# Designing a minibinder against RlmB

The target is 23S rRNA (guanosine-2'-O-)-methyltransferase RlmB from Pseudomonadota.

Target sequence: MKLSKLYGLHSVQAALDYSPGKIQQAWLDSGRQDKRLNQLSEDLLALGITPEKVDKKRLDRLADGSNHQGIVIAVEMPGELTEHELKTAVENLNEPALFLVLDNIQDPHNLGACLRTADATRVHGVIITKDKATGITPTVCKVASGAAETVPVYQVTNLSRTLRWLKDEGLWIIGAAGETADVLYKTDFTVPMALVMGAEGTGLRRLTKDHCDMLVAVPMLGQVDSLNVSVATGVLLYEVLRQRHYR

Starting binder: DIAAKYGLTERQVEMARRSIRWILEKYREDDGAEFRDVEEMEAFMRERGFKLTPFRRDVLEEVLAE

The predicted pose of the binder on its target:
Amino acid sequence: MKLSKLYGLHSVQAALDYSPGKIQQAWLDSGRQDKRLNQLSEDLLALGITPEKVDKKRLDRLADGSNHQGIVIAVEMPGELTEHELKTAVENLNEPALFLVLDNIQDPHNLGACLRTADATRVHGVIITKDKATGITPTVCKVASGAAETVPVYQVTNLSRTLRWLKDEGLWIIGAAGETADVLYKTDFTVPMALVMGAEGTGLRRLTKDHCDMLVAVPMLGQVDSLNVSVATGVLLYEVLRQRHYR
Amino acid sequence: DIAAKYGLTERQVEMARRSIRWILEKYREDDGAEFRDVEEMEAFMRERGFKLTPFRRDVLEEVLAE
Repeated sequence: MKLSKLYGLHSVQAALDYSPGKIQQAWLDSGRQDKRLNQLSEDLLALGITPEKVDKKRLDRLADGSNHQGIVIAVEMPGELTEHELKTAVENLNEPALFLVLDNIQDPHNLGACLRTADATRVHGVIITKDKATGITPTVCKVASGAAETVPVYQVTNLSRTLRWLKDEGLWIIGAAGETADVLYKTDFTVPMALVMGAEGTGLRRLTKDHCDMLVAVPMLGQVDSLNVSVATGVLLYEVLRQRHYR
Repeated sequence: DIAAKYGLTERQVEMARRSIRWILEKYREDDGAEFRDVEEMEAFMRERGFKLTPFRRDVLEEVLAE
């Protein structure tokens, strides 16, 4: 657990809804008088948190230049780990690696569900992208049902560079794709590997596919041509688990 | 010499050796498979959708000679 800054009306409301007991501190724009900020202030006061009134410059610094909409809070949450920590973790593994890579997953419900599945299937770590992706938020923690505290989550800035490094470390990069990919049940998941799941709706980008040693698909026998990414992750990770431990 | 050929560190080549050994052990345990040479394992892996890169093939040849 570490102290993380959350900012903006939506993120603060989510913390109040899902992690009220984890909120440690709050700051409000002294120059704003609107009903939504007043309601958030009242909700924080009800929890025993007295927001500090500060000027916009201080909020800008607290939010590290992000759009804070007049409010910042500090919340105890699991933090994302660094690329250096990822490298250390991979180098120190003494068993066939299993990493889950989430390329541009933006919906916190999908990340939370993937973390829950990763915990259940003993994934060694989850790798997320910094840009165009959700991070660990109160919503993610709620959906993950404790998995955000047990599963290491690594945040990387250049996914292609990370995938290339993983290959150099002896991992096989296996991407989930719906087109011309091999059926997952014919794929050997006992190799040291990273499973790569693409963005909701768009799937894996061409550049990401180019780093994959192979592509796999969940069979689709009906009219629907894809599954929700968290459901597909569940199907794939449980087949990995079956091959490694129940075969 | 594999490290120099592919521009990798000795540690990265050792990680690849460990990966290949784990795969061979798993194939022996689960499928009863033993491989006399690289060509046999490469064919076995290709049936499962994997292709060996030149680097991985060189590492496999080295491990099988052990």

Every structure and binding outcome here is a computational prediction, not an assay result.

## Y27K and F50K

Do Y27K and F50K together enhance predicted binding? No, they greatly diminish it. Binder Tyr27 hydrogen-bonds to target Asp188, while Phe50, in a binder loop, rests against target Trp172, Ile174, Asp188, Val191 and Met214. With both lysines, no reliable complex emerges. A charge probably suits that largely nonpolar patch poorly, though neither edit is isolated.

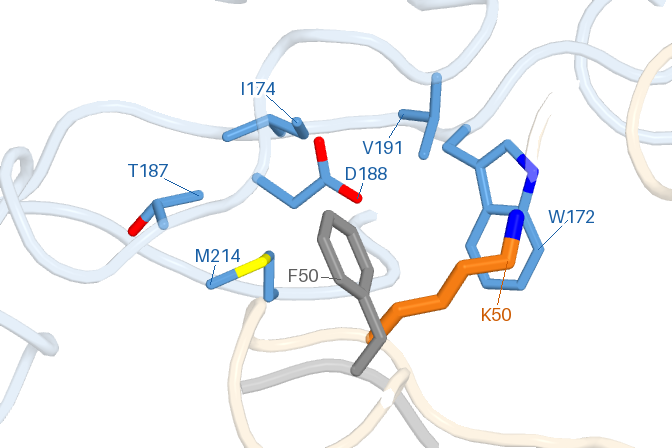
F50K laid onto the earlier design's pose near target Trp172, Val191 and Met214, with the old side chain gray, the new orange and target residues blue. Here and below, any dashes link polar atoms that lie close in one sampled model; a bond that most other predictions lack is treated as absent in the text.

## A16R

True or false: A16R changes predicted binding very little. False; it deteriorates sharply. Ala16, in binder helix 2, only grazes target Gly170. Arginine leaves the binding position uncertain, perhaps because there is no room for it.

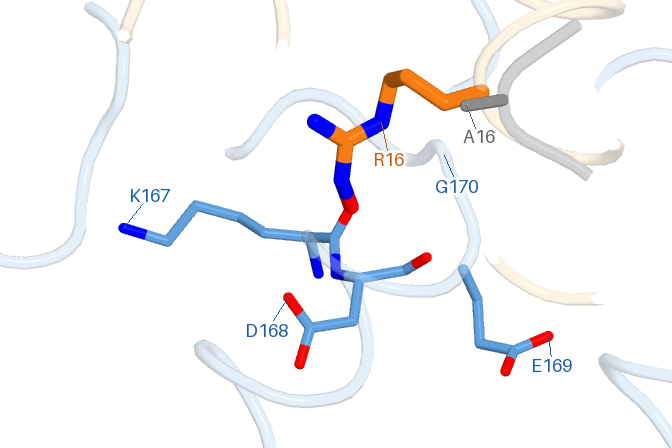
A16R with target Asp168, Glu169 and Gly170.

## R18H and W22Y

True or false: R18H with W22Y would favor binding. False; the pair is predicted to disfavor it strongly. Binder Arg18 hydrogen-bonds to the backbone of target Leu93, and Trp22 lies against target Asn94, Glu95, Pro96 and Pro192. The shorter replacements yield no dependable pose, and either could be responsible.

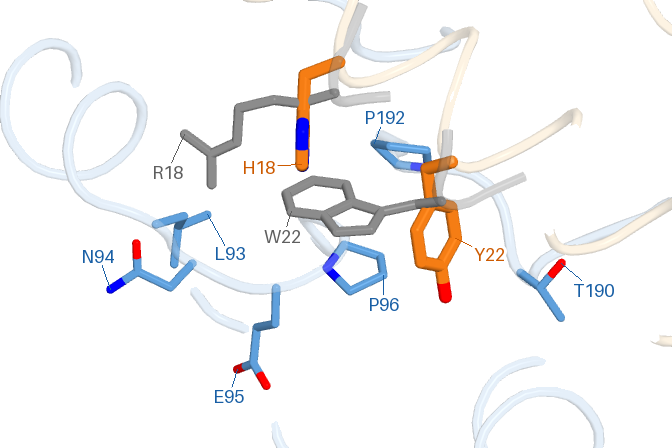
R18H and W22Y with target Leu93, Asn94, Pro96 and Pro192.

## F55Y

Would F55Y bind better or worse than the starting design? Far better, by prediction. Phe55, in binder helix 4, has no lasting target contact. Tyrosine, with its added hydroxyl, leans on target Asp168 and hydrogen-bonds to its backbone. Binder Met15 also gains contact with target Glu91, and binder Arg18 bonds to the backbones of target Val90 and Glu91, so the cause may not be local. This design becomes the current lead.

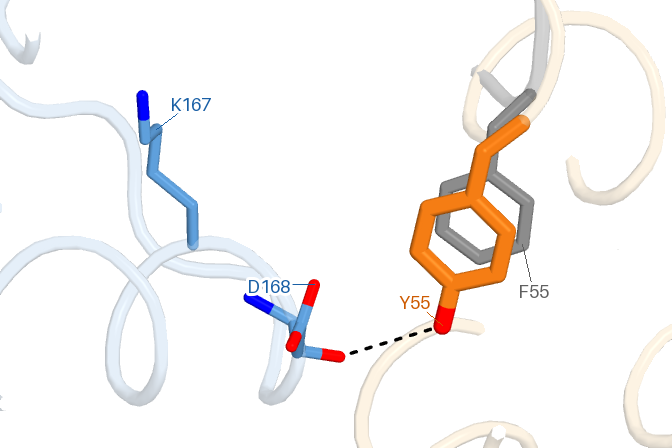
F55Y with target Lys167 and Asp168.

## I20M and F50L

Is predicted binding enhanced by I20M with F50L? Yes, and both edits join the current lead. Binder Ile20 only brushes target Trp172, whereas flexible methionine settles against it. Leu50 gives up target Ile174 but keeps Trp172, Asp188, Val191 and Met214. Binder Arg48 gains a backbone-to-backbone hydrogen bond with target Asp188. The fit around Trp172 may be snugger, but the credit belongs to the pair.

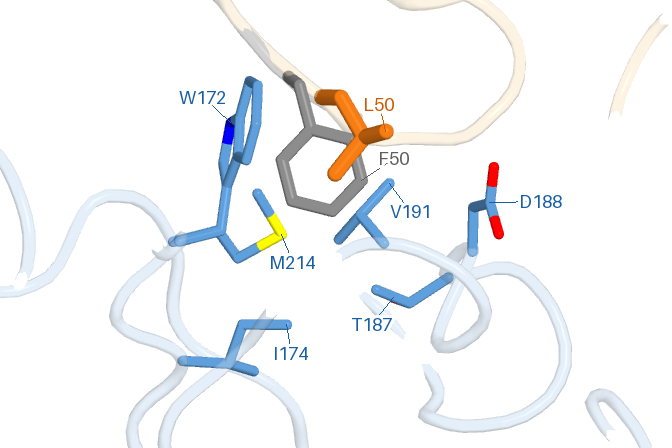
F50L with target Trp172, Asp188, Val191 and Met214.

## R56K

True or false: compared with the current lead, R56K changes predicted binding very little. True. Binder Arg56 contacts target Trp172, hydrogen-bonds to the Leu171 backbone and forms a salt bridge with Asp213. Lysine loses the bridge but keeps the rest, adding contact with target Gly170 and a bond to the Lys167 backbone. The bridge appears dispensable, though the lead keeps arginine.

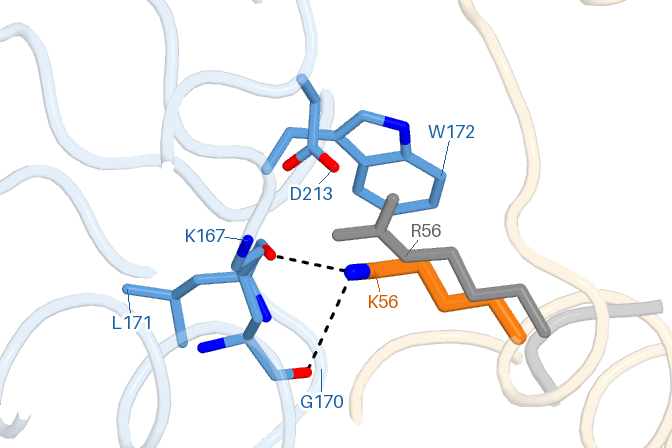
R56K with target Lys167, Leu171, Trp172 and Asp213.

## R18K

True or false: R18K would favor binding. False; predicted binding is essentially unaffected. Both long, positive side chains can donate a hydrogen bond, and both reach the backbone of target Leu93. Binder Arg18 stays.

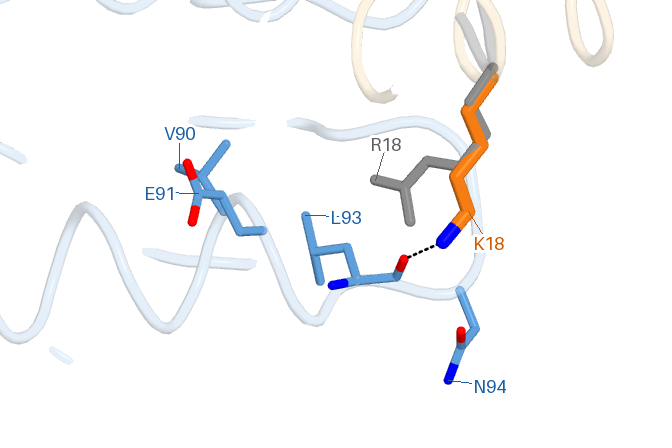
R18K with target Glu91, Leu93 and Asn94.

## R11H and I23F

Would R11H with I23F bind better or worse than the current lead? Far worse, the prediction says. Binder Arg11 forms a salt bridge with target Glu91, and Ile23 nestles among target Trp172, Val191 and Pro192. The variant has no trustworthy pose. Histidine may forfeit the charge pair, phenylalanine may fit poorly, or both.

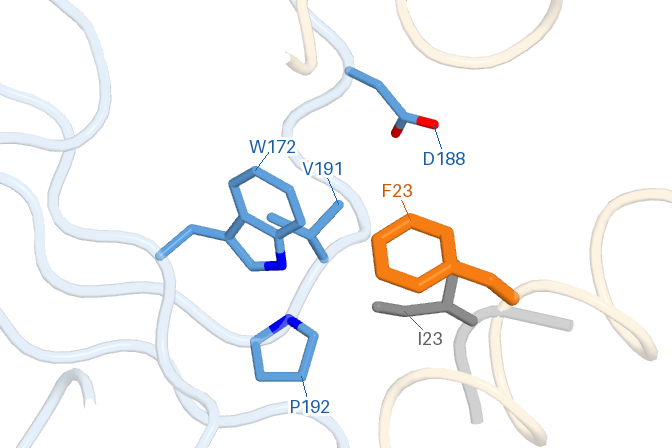
I23F with target Trp172, Val191 and Pro192.

## W22Y

Does W22Y alone enhance predicted binding? No, it diminishes it. Binder Trp22 spans target Asn94, Glu95 and Pro96, but tyrosine keeps only Pro96. Binder Lys26 also loses its hydrogen bond to the backbone of target Arg244. This target loop seems to prefer the broader ring, so tryptophan stays.

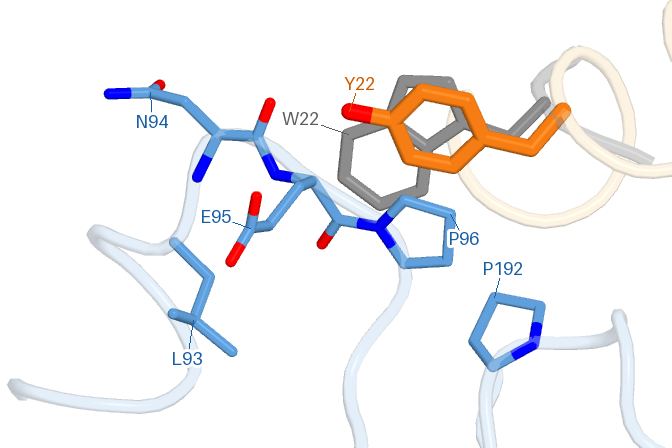
W22Y with target Asn94, Glu95 and Pro96.

## S19G

True or false: S19G makes little difference to predicted binding. True. Binder Ser19 touches target Gly170 and hydrogen-bonds to its backbone, while glycine merely skims target Pro192. Binder Met20 loses target Trp172, but binder Arg18 gains a bond to target Asn94, possibly compensating. The lead is unchanged.

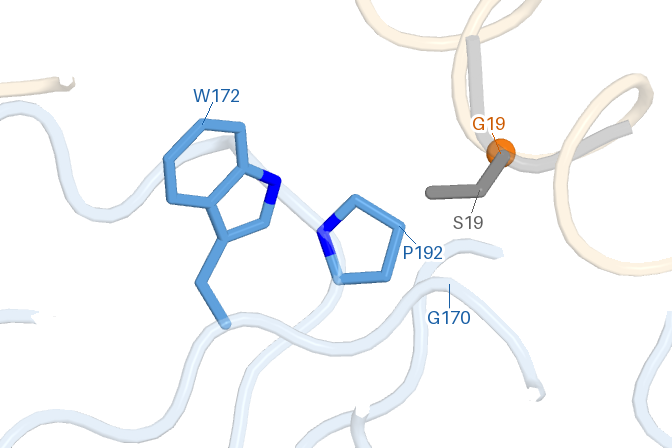
S19G with target Gly170, Trp172 and Pro192.

## Q12W

True or false: Q12W would favor binding. False; it is expected to disfavor binding heavily. Binder Gln12 lightly touches target Trp165, Asp168 and Glu169. Tryptophan presses on Asp168, but binder Met20 and Ile23 lose target Trp172, and binder Lys26 loses its bond to target Arg244. The bulky ring may lever helix 2 out of place.

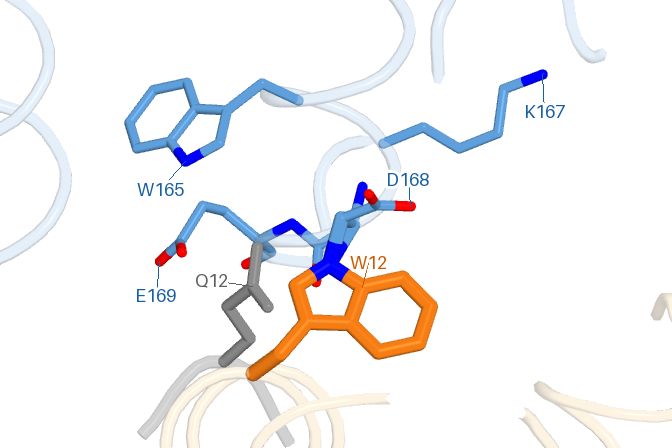
Q12W with target Trp165, Asp168 and Glu169.

## Q12S and L50E

Would Q12S with L50E bind better or worse than the current lead? Much worse, as modelled. Serine shortens the lightly engaged binder Gln12, while glutamate replaces a leucine lying against target Trp172, Val191, Met214 and the acidic Asp188. No convincing complex forms. Charge at binder position 50 is again suspect, though again untested alone.

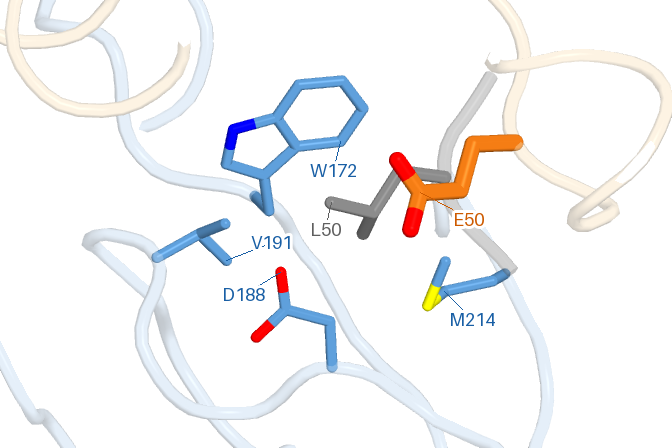
L50E with target Trp172, Asp188, Val191 and Met214.

## Y55H

Is predicted binding enhanced by Y55H? No, it is essentially unaltered. Histidine gives up the packing and hydrogen bond with target Asp168 and only glances off Lys167, while binder Trp22 gains target Pro192. Tyrosine stays, but its bond looks less important than F55Y suggested.

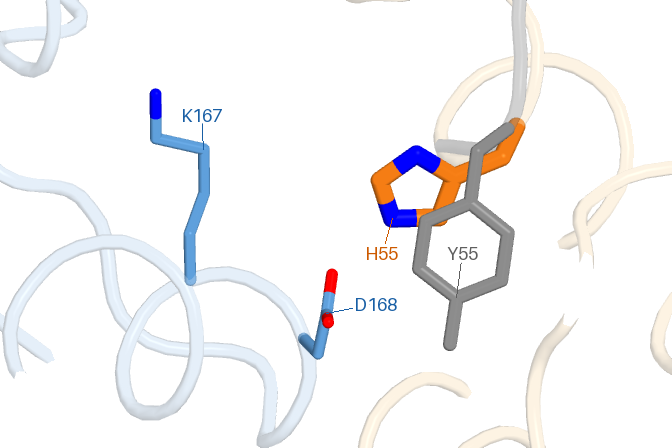
Y55H with target Lys167 and Asp168.

## K26W

True or false: K26W leaves predicted binding about where it is. True. Binder Lys26 rests on target Thr190 and bonds to the Arg244 backbone. Tryptophan lies against both, apparently trading a hydrogen bond for packing, while binder Met20 slips off target Trp172. The edit is not kept.

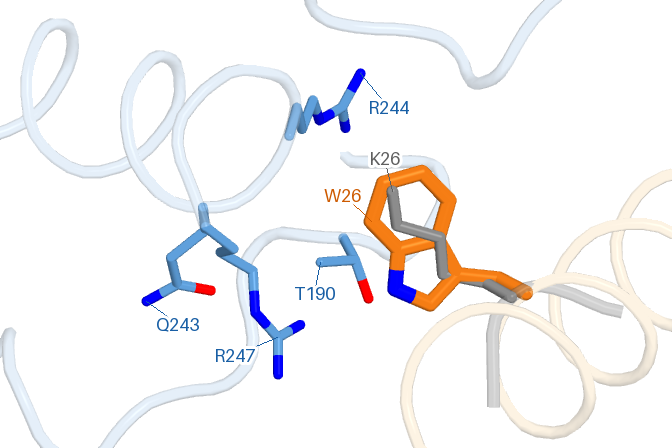
K26W with target Thr190 and Arg244.

## K51R and R56L

True or false: K51R with R56L would favor binding. False; computed binding hardly moves. Binder Lys51 grazes target Trp172 and Met214, whereas Arg51 makes a backbone hydrogen bond to Trp172. Binder Leu56 loses the polar links to target Leu171 and Asp213 but still touches Trp172, as arginine and lysine do. That shared contact may be enough. Neither edit is carried forward.

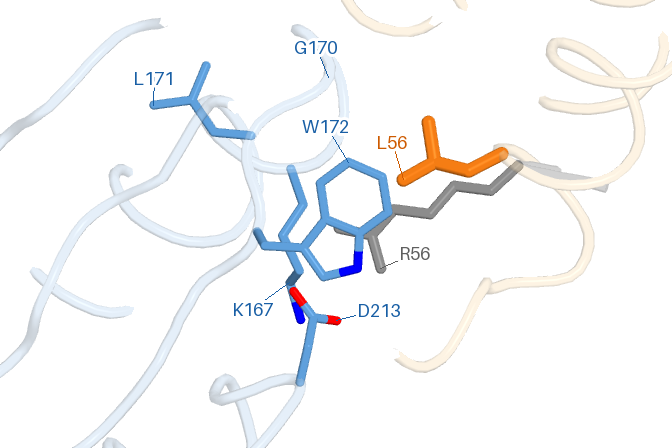
R56L with target Leu171, Trp172 and Asp213.

## I23L

Would I23L bind better or worse than the current lead? Far worse, by prediction. Leucine keeps target Trp172 and Val191 but loses Pro192, while binder Gln12 gains target Glu169 and binder Ser19 gains target Pro192. These modest shifts do not fully explain the drop. The two side chains differ only in branching, so shape probably matters, and isoleucine stays.

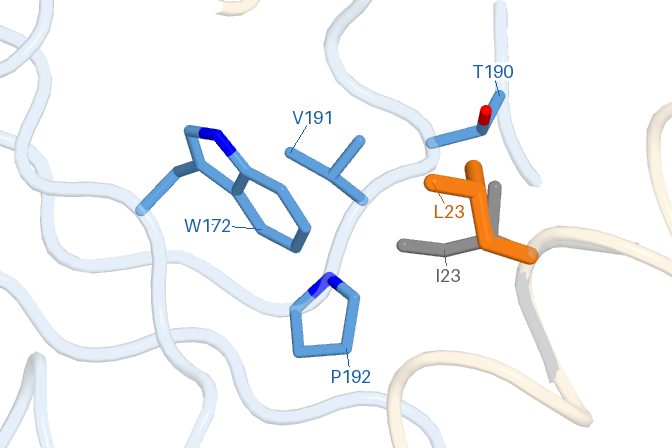
I23L with target Trp172, Val191 and Pro192.

## Y55I

Does Y55I enhance predicted binding? No, it remains about the same. Isoleucine makes no persistent target contact, though binder Arg11 gains a salt bridge with target Glu169. Since histidine and isoleucine both match tyrosine without bonding to target Asp168, that bond cannot readily explain the gain over phenylalanine. The lead keeps tyrosine.

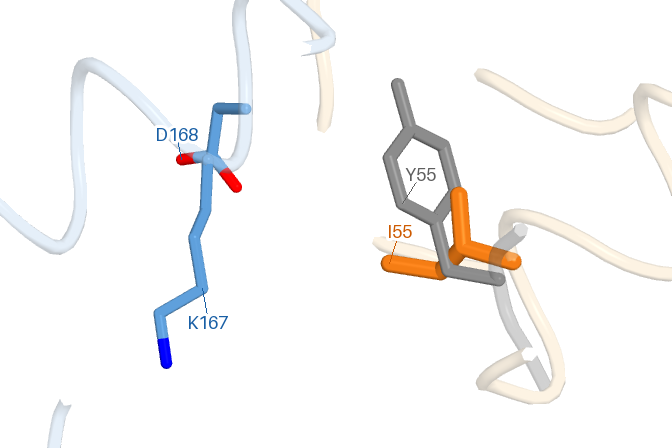
Y55I with target Lys167 and Asp168.

## The final design

The best design carries I20M, F50L and F55Y. Its interface is modelled with confidence, and it is predicted to bind far better than the start.

Final binder: DIAAKYGLTERQVEMARRSMRWILEKYREDDGAEFRDVEEMEAFMRERGLKLTPYRRDVLEEVLAE

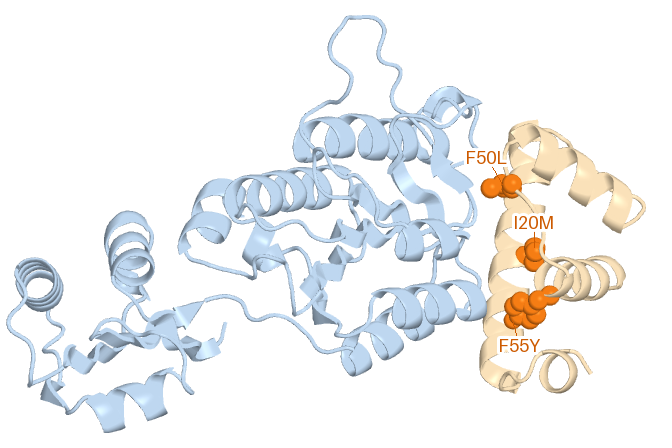
The final complex, with the target pale blue, the binder pale orange and side chains that differ from the start as orange spheres.

## What does this target want?

The predictions favor nonpolar side chains around target Trp172, Val191, Pro192 and Met214: isoleucine at binder position 23, and Met20 with Leu50. They also favor broad Trp22 against the target's Asn94 to Pro96 loop, and small Ala16 near target Gly170. Binder Arg11 and Tyr27 supply polar links to target Glu91 and Asp188, though neither is tested alone.

Other binder positions look more forgiving. Position 18 accepts arginine or lysine, 19 serine or glycine, and 26 lysine or tryptophan. Position 56 accepts arginine, lysine or, alongside K51R, leucine. At 55, tyrosine, histidine and isoleucine fare alike, although tyrosine far outperforms the original phenylalanine.

The predictions argue against bulk at binder positions 12 and 16, a smaller ring at 22, even the subtle change to leucine at 23 and, less certainly, charge at 50.